The target is a YdhG-like domain-containing protein from an unclassified Pedobacter, possibly a single domain of it.

Target sequence: MKPVEAYISQFNEPARSMLNEIRSIFFELFPDIEERISYNMPSYRNEKYTLYFAGYKNHIGFYPIGRGIELEDELSDYRAKNAKDTLHFPYNNPLPTELIKKIIMLHLTS

Starting nanobody (VHH), numbered sequentially along the chain: DVQLQASGGGSVQAGGSLRLSCVASQNISNISLLGWYRQVPGSQRERVALIYKSSAFYAGSVEGRFTISRDNAKNSIYLQMNNLKPEDSAVYYCRALRRKSYWGQGTQVTVSS

Predicted structure:
Amino acid sequence: MKPVEAYISQFNEPARSMLNEIRSIFFELFPDIEERISYNMPSYRNEKYTLYFAGYKNHIGFYPIGRGIELEDELSDYRAKNAKDTLHFPYNNPLPTELIKKIIMLHLTS
Amino acid sequence: DVQLQASGGGSVQAGGSLRLSCVASQNISNISLLGWYRQVPGSQRERVALIYKSSAFYAGSVEGRFTISRDNAKNSIYLQMNNLKPEDSAVYYCRALRRKSYWGQGTQVTVSS
């Protein structure tokens, strides 16, 4: 079992399915992306940039997504109030899958 | 390996239009991510437009003015640039992302006020 698969397997639904959905987007966009556990969470990197996500009690955390990105109007509802450059995706709402694809694509192809 | 050859740059007055072309050495139909980037001397190369399958994404500064497209039959990627501004002056590079990034050699765009 790959380390990220083991990490995700410890979560209950709906978190497990939502975490797996985000993971699948990384490989859909970038089949050869480097995946590892870093800082005790899934990480995805290329030569310049790294993105992380993690499961928490009531949401998925996704970072770092700095301010001033082209998508800011779409991102504002997901910005964490108490954490720099962090997006929250609550488990009680559908994942914004098309937005997450845009975020990953734009960040890792900067 | 994919080789890309960019063309269509030139000089134009502000408000003008240009169409950039990028021809690939191989079939691009199985390449999901294609794009156009630009670089001004002394600055980092910046993303202008991407096309993922049939969906296009644009930098805020060019949205509504630029259109990226692909023609898989001609192994080509295009950037239609309308209502050009002096700040659009740069060397424009096409990019194909397969297992790694492949870049065109660049084509100069110069927009005079």

Nothing here has been measured: all structures and effects on binding are computed predictions.

The first candidate combines p.Ala59Arg in the nanobody's CDR2 with p.Arg95Val in CDR3. Ala59 only grazes the target's Glu70, while Arg95 hydrogen-bonds to the backbone of target Thr109. Predicted binding is much weaker. No reliable pose emerges, so the new contacts are unknown. Valine cannot supply arginine's side-chain hydrogen bond, but either replacement could be responsible.

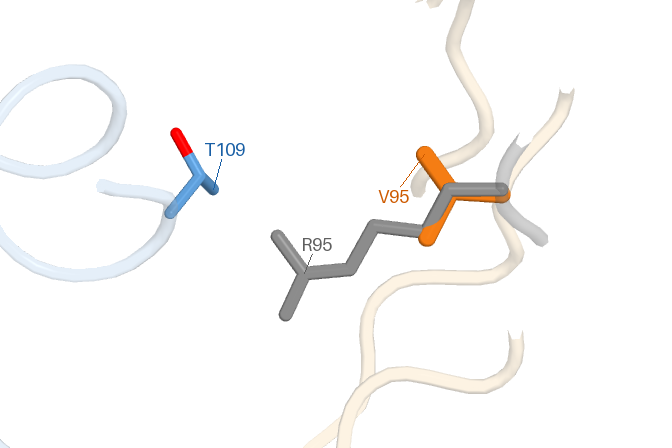
p.Arg95Val beside target Thr109, with the old side chain in gray, the new one in orange and target residues in blue. Throughout, dashed lines are the polar contacts of just the one model drawn; the description keeps to bonds found in a majority of the models.

The next candidate, again made from the starting design, pairs p.Leu50Asn with p.Ala59Met in CDR2. Leu50 rests against the target's helical Met105 and Thr109, and Ala59 lies at the edge of its Glu70. The calculation strongly disfavors the pair and leaves the pose uncertain. A polar asparagine may suit this largely nonpolar contact poorly, though methionine's added bulk could also matter.

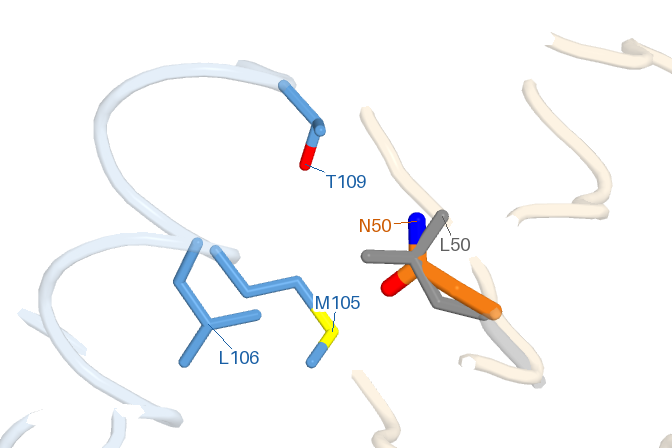
p.Leu50Asn, overlaid on the earlier pose, with target Met105, Leu106 and Thr109.

With p.Phe57His and p.Arg95His, histidines replace a CDR2 ring lying against target Lys102 and Met105 and the arginine bonded to the target's Thr109 backbone. This is a far poorer predicted binder, with no dependable placement. Histidine is more polar than phenylalanine and shorter than arginine, so both contacts may suffer.

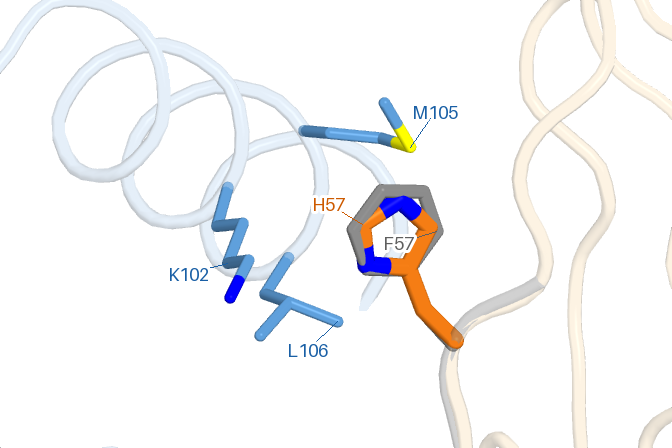
p.Phe57His, overlaid on the earlier pose, with target Lys102, Met105 and Leu106.

Another candidate carries p.Leu50Phe and p.Ala59Leu, enlarging both the leucine on target Met105 and Thr109 and the alanine near target Glu70. The change is computed to be highly unfavorable. The pose is too uncertain to interpret. Both side chains remain hydrophobic, so crowding at either position is a plausible cause.

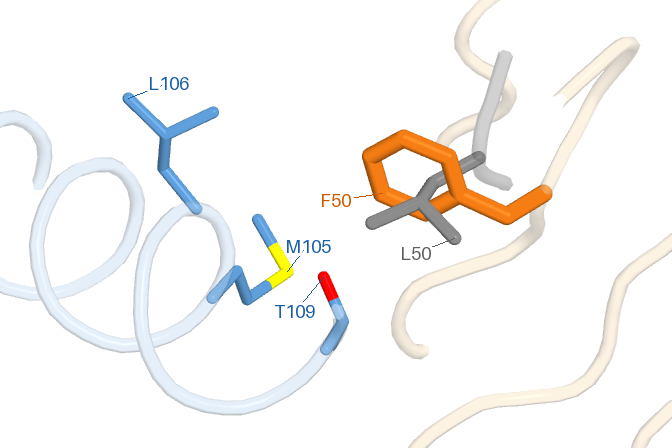
p.Leu50Phe with target Met105, Leu106 and Thr109.

Next, p.Leu50Ile accompanies p.Arg99His in CDR3. Leu50 covers target Met105 and Thr109, and Arg99 lies against target Asp32 in a salt bridge. Predicted binding is essentially unchanged, and the starting design stays in place. Ile50 keeps leucine's contacts, as might be expected from its similar size and character. His99 only brushes Asp32, suggesting that this salt bridge is dispensable.

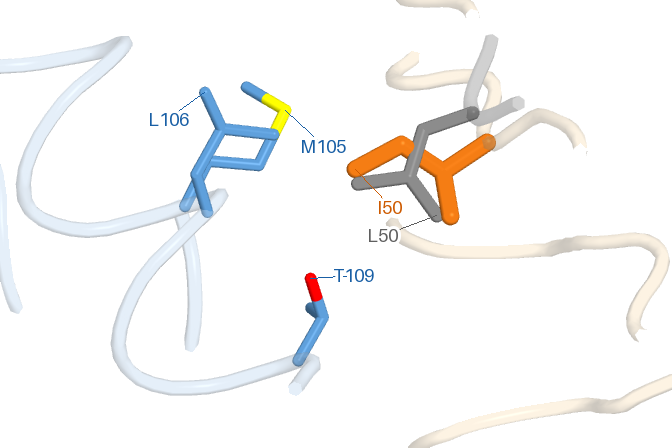
p.Leu50Ile with target Met105, Leu106 and Thr109.

The replacements p.Leu50Arg and p.Arg95Ser alter two residues that meet target Thr109: the leucine that also touches Met105, and the arginine that bonds to the backbone. The candidate is heavily disfavored by the calculation, which cannot place it reliably. Arg50 would bring a charge to a nonpolar contact, and Ser95 is probably too short to reach the backbone.

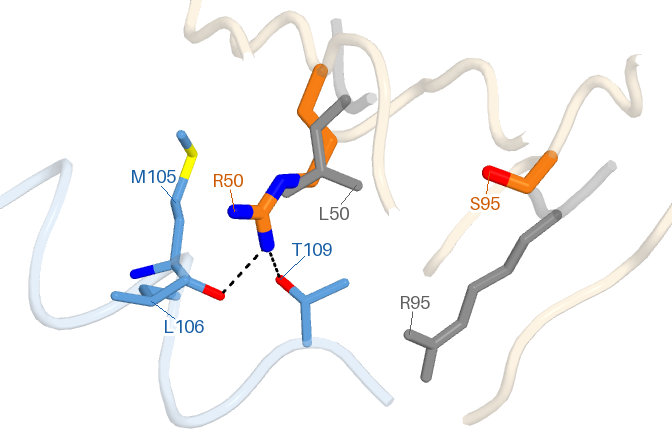
p.Leu50Arg and p.Arg95Ser with target Met105, Leu106 and Thr109.

In the following candidate, p.Tyr52Thr in CDR2 joins p.Arg95Lys. Tyr52 hydrogen-bonds to target Glu28 and leans on Leu29 and Met105, while Arg95 holds the target's Thr109 backbone. Predicted binding is far weaker, without a trustworthy pose. Threonine lacks tyrosine's reach and broad ring, and lysine keeps arginine's charge but not its hydrogen-bonding geometry. Their effects cannot be separated.

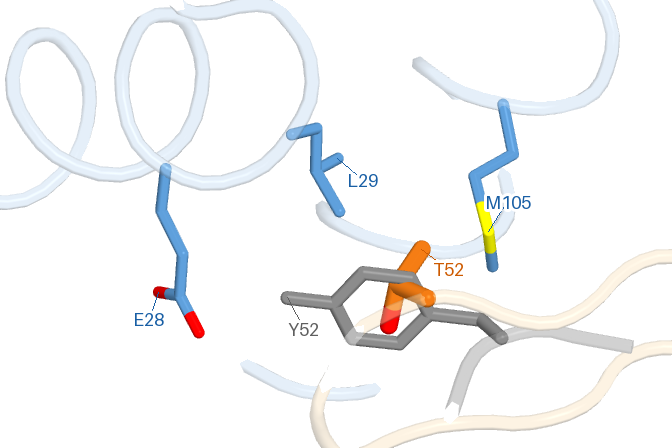
p.Tyr52Thr with target Glu28, Leu29 and Met105.

Two neighbors in CDR1 change with p.Ser32Pro and p.Leu33Val. Ser32 has no consistent partner on the target, whereas Leu33 touches its Phe30 and Met105. The result is a much better predicted binder and becomes the best design so far. Pro32 settles against target Leu29 and Pro31, and Val33 adds Leu29 to the old contacts. The backbones of nanobody Gly60 and Ser101 also gain hydrogen bonds to target Glu70 and Glu47, respectively. Together, these compact residues probably fit the hydrophobic patch more closely, and proline may stiffen the loop.

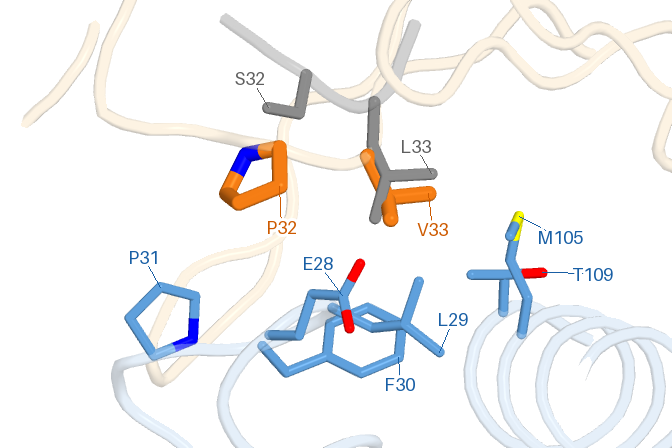
p.Leu33Val and p.Ser32Pro with target Glu28, Leu29, Phe30, Pro31, Met105 and Thr109.

On that new background, p.Ala59Ser adds a hydroxyl to the alanine that skims target Glu70. It is computed to be about neutral and is not kept. Ser59 finds no lasting contact, and the nanobody's Gly60 loses its backbone bond to Glu70, which suggests that this bond contributes little.

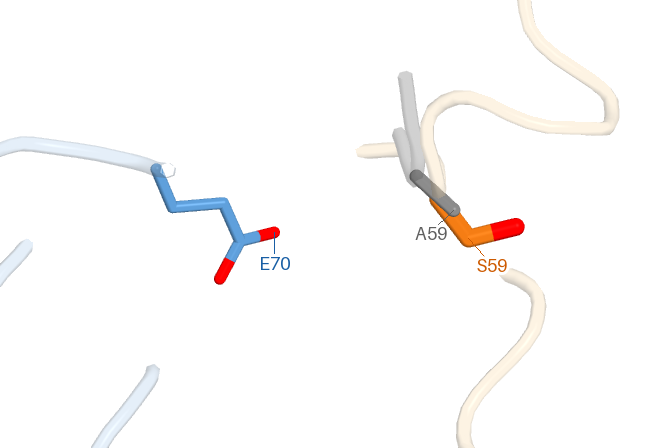
p.Ala59Ser with target Glu70.

The next candidate combines p.Val33Gly with p.Leu50Ile. Val33 sits on target Leu29, Phe30 and Met105, and Leu50 on target Met105 and Thr109. The combination is computed to be very unfavorable. Ile50 preserves its contacts, but Gly33 scarcely reaches Phe30. Nanobody Pro32 picks up Phe30, while Tyr52 loses both its hydrogen bond and its packing with target Glu28. Since isoleucine was tolerated in an earlier pairing, the missing side chain at position 33 is the likelier cause.

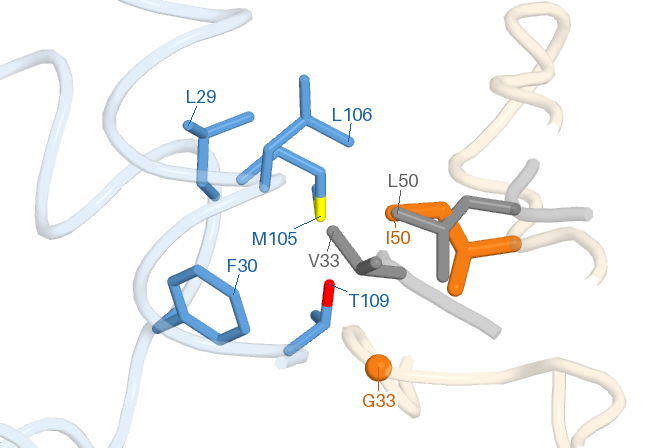
p.Leu50Ile and p.Val33Gly with target Leu29, Phe30, Met105, Leu106 and Thr109.

In CDR3, p.Arg99Tyr and p.Ser101His introduce two rings. In the best design so far, Arg99 only grazes target Asp32 and Glu47, while Ser101 hydrogen-bonds to Glu47 through backbone and side chain. Predicted binding is weaker. Tyr99 hardly touches Asp32, and His101 packs and hydrogen-bonds with Glu47 but lacks the backbone bond. Nanobody Arg95 also loses its bond to target Thr109, so the rings may disturb how the loop sits.

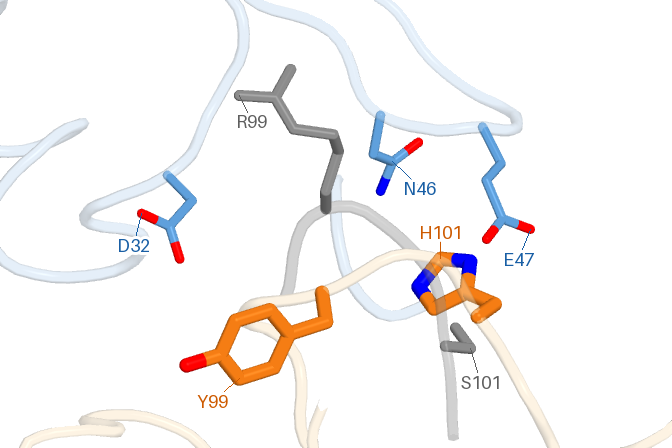
p.Arg99Tyr and p.Ser101His with target Asp32, Asn46 and Glu47.

With p.Phe57Leu and p.Leu97Phe, a CDR2 residue and a CDR3 residue exchange identities. Phe57 contacts target Lys102 and Met105, and Leu97 contacts target Phe30. The calculation favors this candidate, which becomes the best design so far. Leu57 lies against Lys102 and Leu106, and Phe97 spans Phe30 and Thr109, although the nanobody's Gly60 bond to target Glu70 disappears. The larger ring may fill space at position 97 while leucine follows the helix surface well, but neither is tested alone.

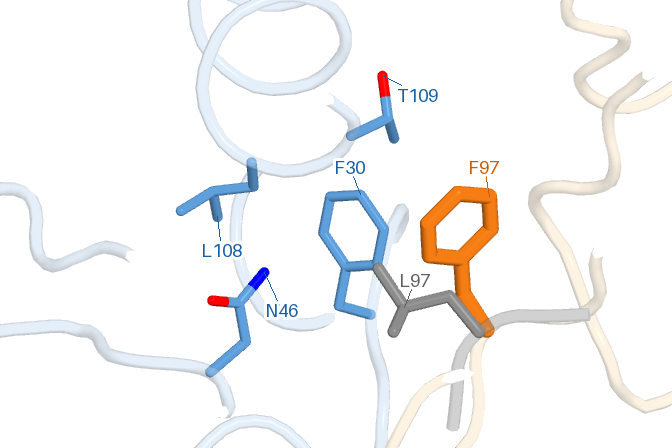
p.Leu97Phe with target Phe30, Asn46, Leu108 and Thr109.

Next come p.Val33Phe and p.Leu50Trp. Val33 touches target Leu29 and Phe30, Leu50 touches target Thr109, and both meet its Met105. This candidate is a much poorer predicted binder, and no convincing pose is found. Large aromatics converging on the same methionine probably overfill the center of the interface.

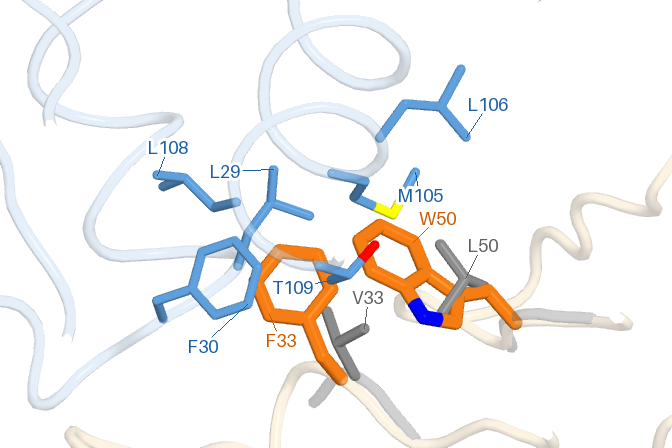
p.Val33Phe and p.Leu50Trp, overlaid on the earlier pose, with target Leu29, Phe30, Met105, Leu106, Leu108 and Thr109.

The single replacement p.Ser55Met lengthens a CDR2 residue that has no regular contact with the target. It is computed to be favorable and is carried forward. Met55 reaches target Lys101, plausibly extending the nonpolar interface along the lysine's hydrocarbon stem. Elsewhere, nanobody Lys100 comes to rest on target Glu47, while Lys53 loses its salt bridge to target Glu28 and Ser101 its hydrogen bond to Glu47. Neither lost interaction appears essential.

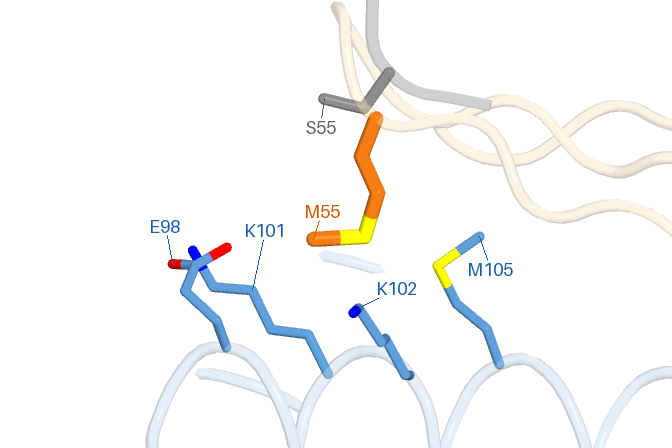
p.Ser55Met with target Glu98, Lys101, Lys102 and Met105.

Charges enter with p.Leu50Lys and p.Phe97Glu, where Leu50 contacts target Met105 and Thr109 and Phe97 bridges target Phe30 and Thr109. Predicted binding is considerably weaker, and the pose shifts. Lys50 touches target Met105, Leu106 and Ser110 and hydrogen-bonds to Thr109, while Glu97 bonds to Ser110. Other gains include a salt bridge from nanobody Arg47 to target Glu70. However, nanobody Pro32 and Val33 both leave target Leu29, and Pro32 also leaves Pro31. The new polar contacts apparently cannot make up for the lost hydrophobic fit.

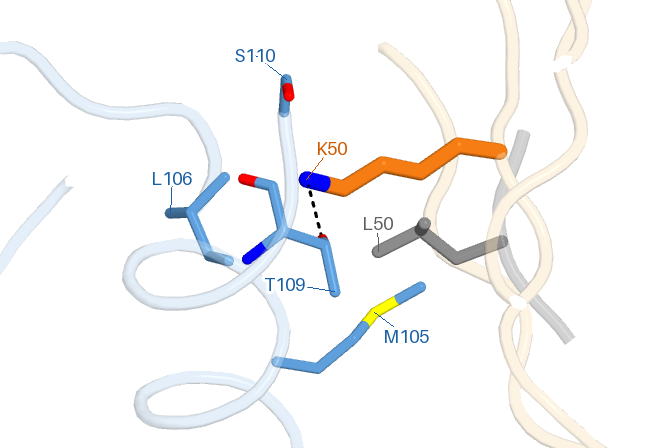
p.Leu50Lys with target Met105, Leu106, Thr109 and Ser110.

Another candidate pairs p.Leu57Ile with p.Lys100Arg. Leu57 now lies across target Lys102, Met105 and Leu106, and Lys100 in CDR3 rests on target Glu47. The calculation finds little difference, so neither replacement is adopted. Ile57 keeps the same partners, while Arg100 only brushes Glu47. Both preserve the original chemistry, which may explain the tolerance.

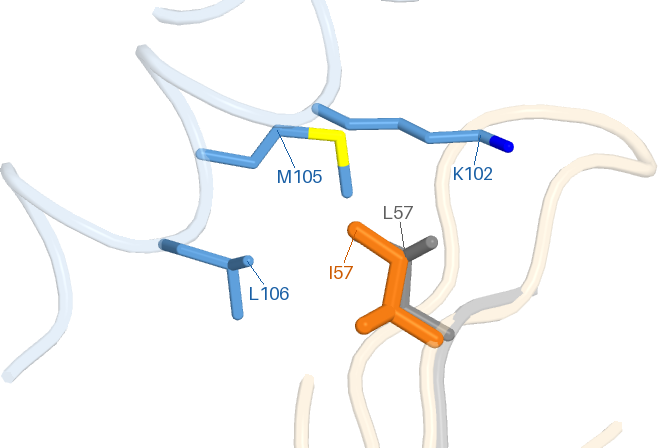
p.Leu57Ile with target Lys102, Met105 and Leu106.

The best design overall carries p.Ser32Pro, p.Leu33Val, p.Ser55Met, p.Phe57Leu and p.Leu97Phe. It has a confidently modelled interface and is a far better predicted binder than the starting nanobody.

Final sequence: DVQLQASGGGSVQAGGSLRLSCVASQNISNIPVLGWYRQVPGSQRERVALIYKSMALYAGSVEGRFTISRDNAKNSIYLQMNNLKPEDSAVYYCRAFRRKSYWGQGTQVTVSS

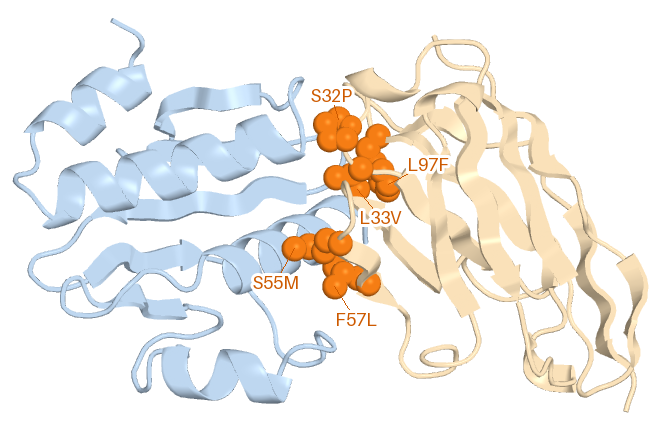
The whole final complex, with the target in pale blue, the nanobody in pale orange and the replaced side chains as orange spheres.

The predictions favor close hydrophobic coverage of the target's Leu29, Phe30 and Pro31 and of its helix from Lys101 to Thr109. On the nanobody, that means compact Pro32 and Val33, leucine or isoleucine at 50 and 57, phenylalanine at 97, and methionine at 55 to reach target Lys101. Of these, only Met55 is tested alone.

Polar anchors accompany this packing. Nanobody Tyr52 bonds to target Glu28, and Arg95 joins framework Tyr37 and Arg47 in bonding to the target's Thr109 backbone. Every candidate replacing Tyr52 or Arg95 is strongly disfavored, though always with another replacement present, and the framework pair is untested. The rim appears more forgiving: salt bridges to target Glu28, Asp32 and Glu70 come and go, with nanobody Arg98 pairing with Asp32 in the final model.

With the same caution about paired replacements, the predictions argue against glycine or a bulky ring at nanobody position 33, against polar, charged or aromatic side chains at 50, and against large residues at 59. They also disfavor trading hydrophobic packing at 50 and 97 for extra hydrogen bonds.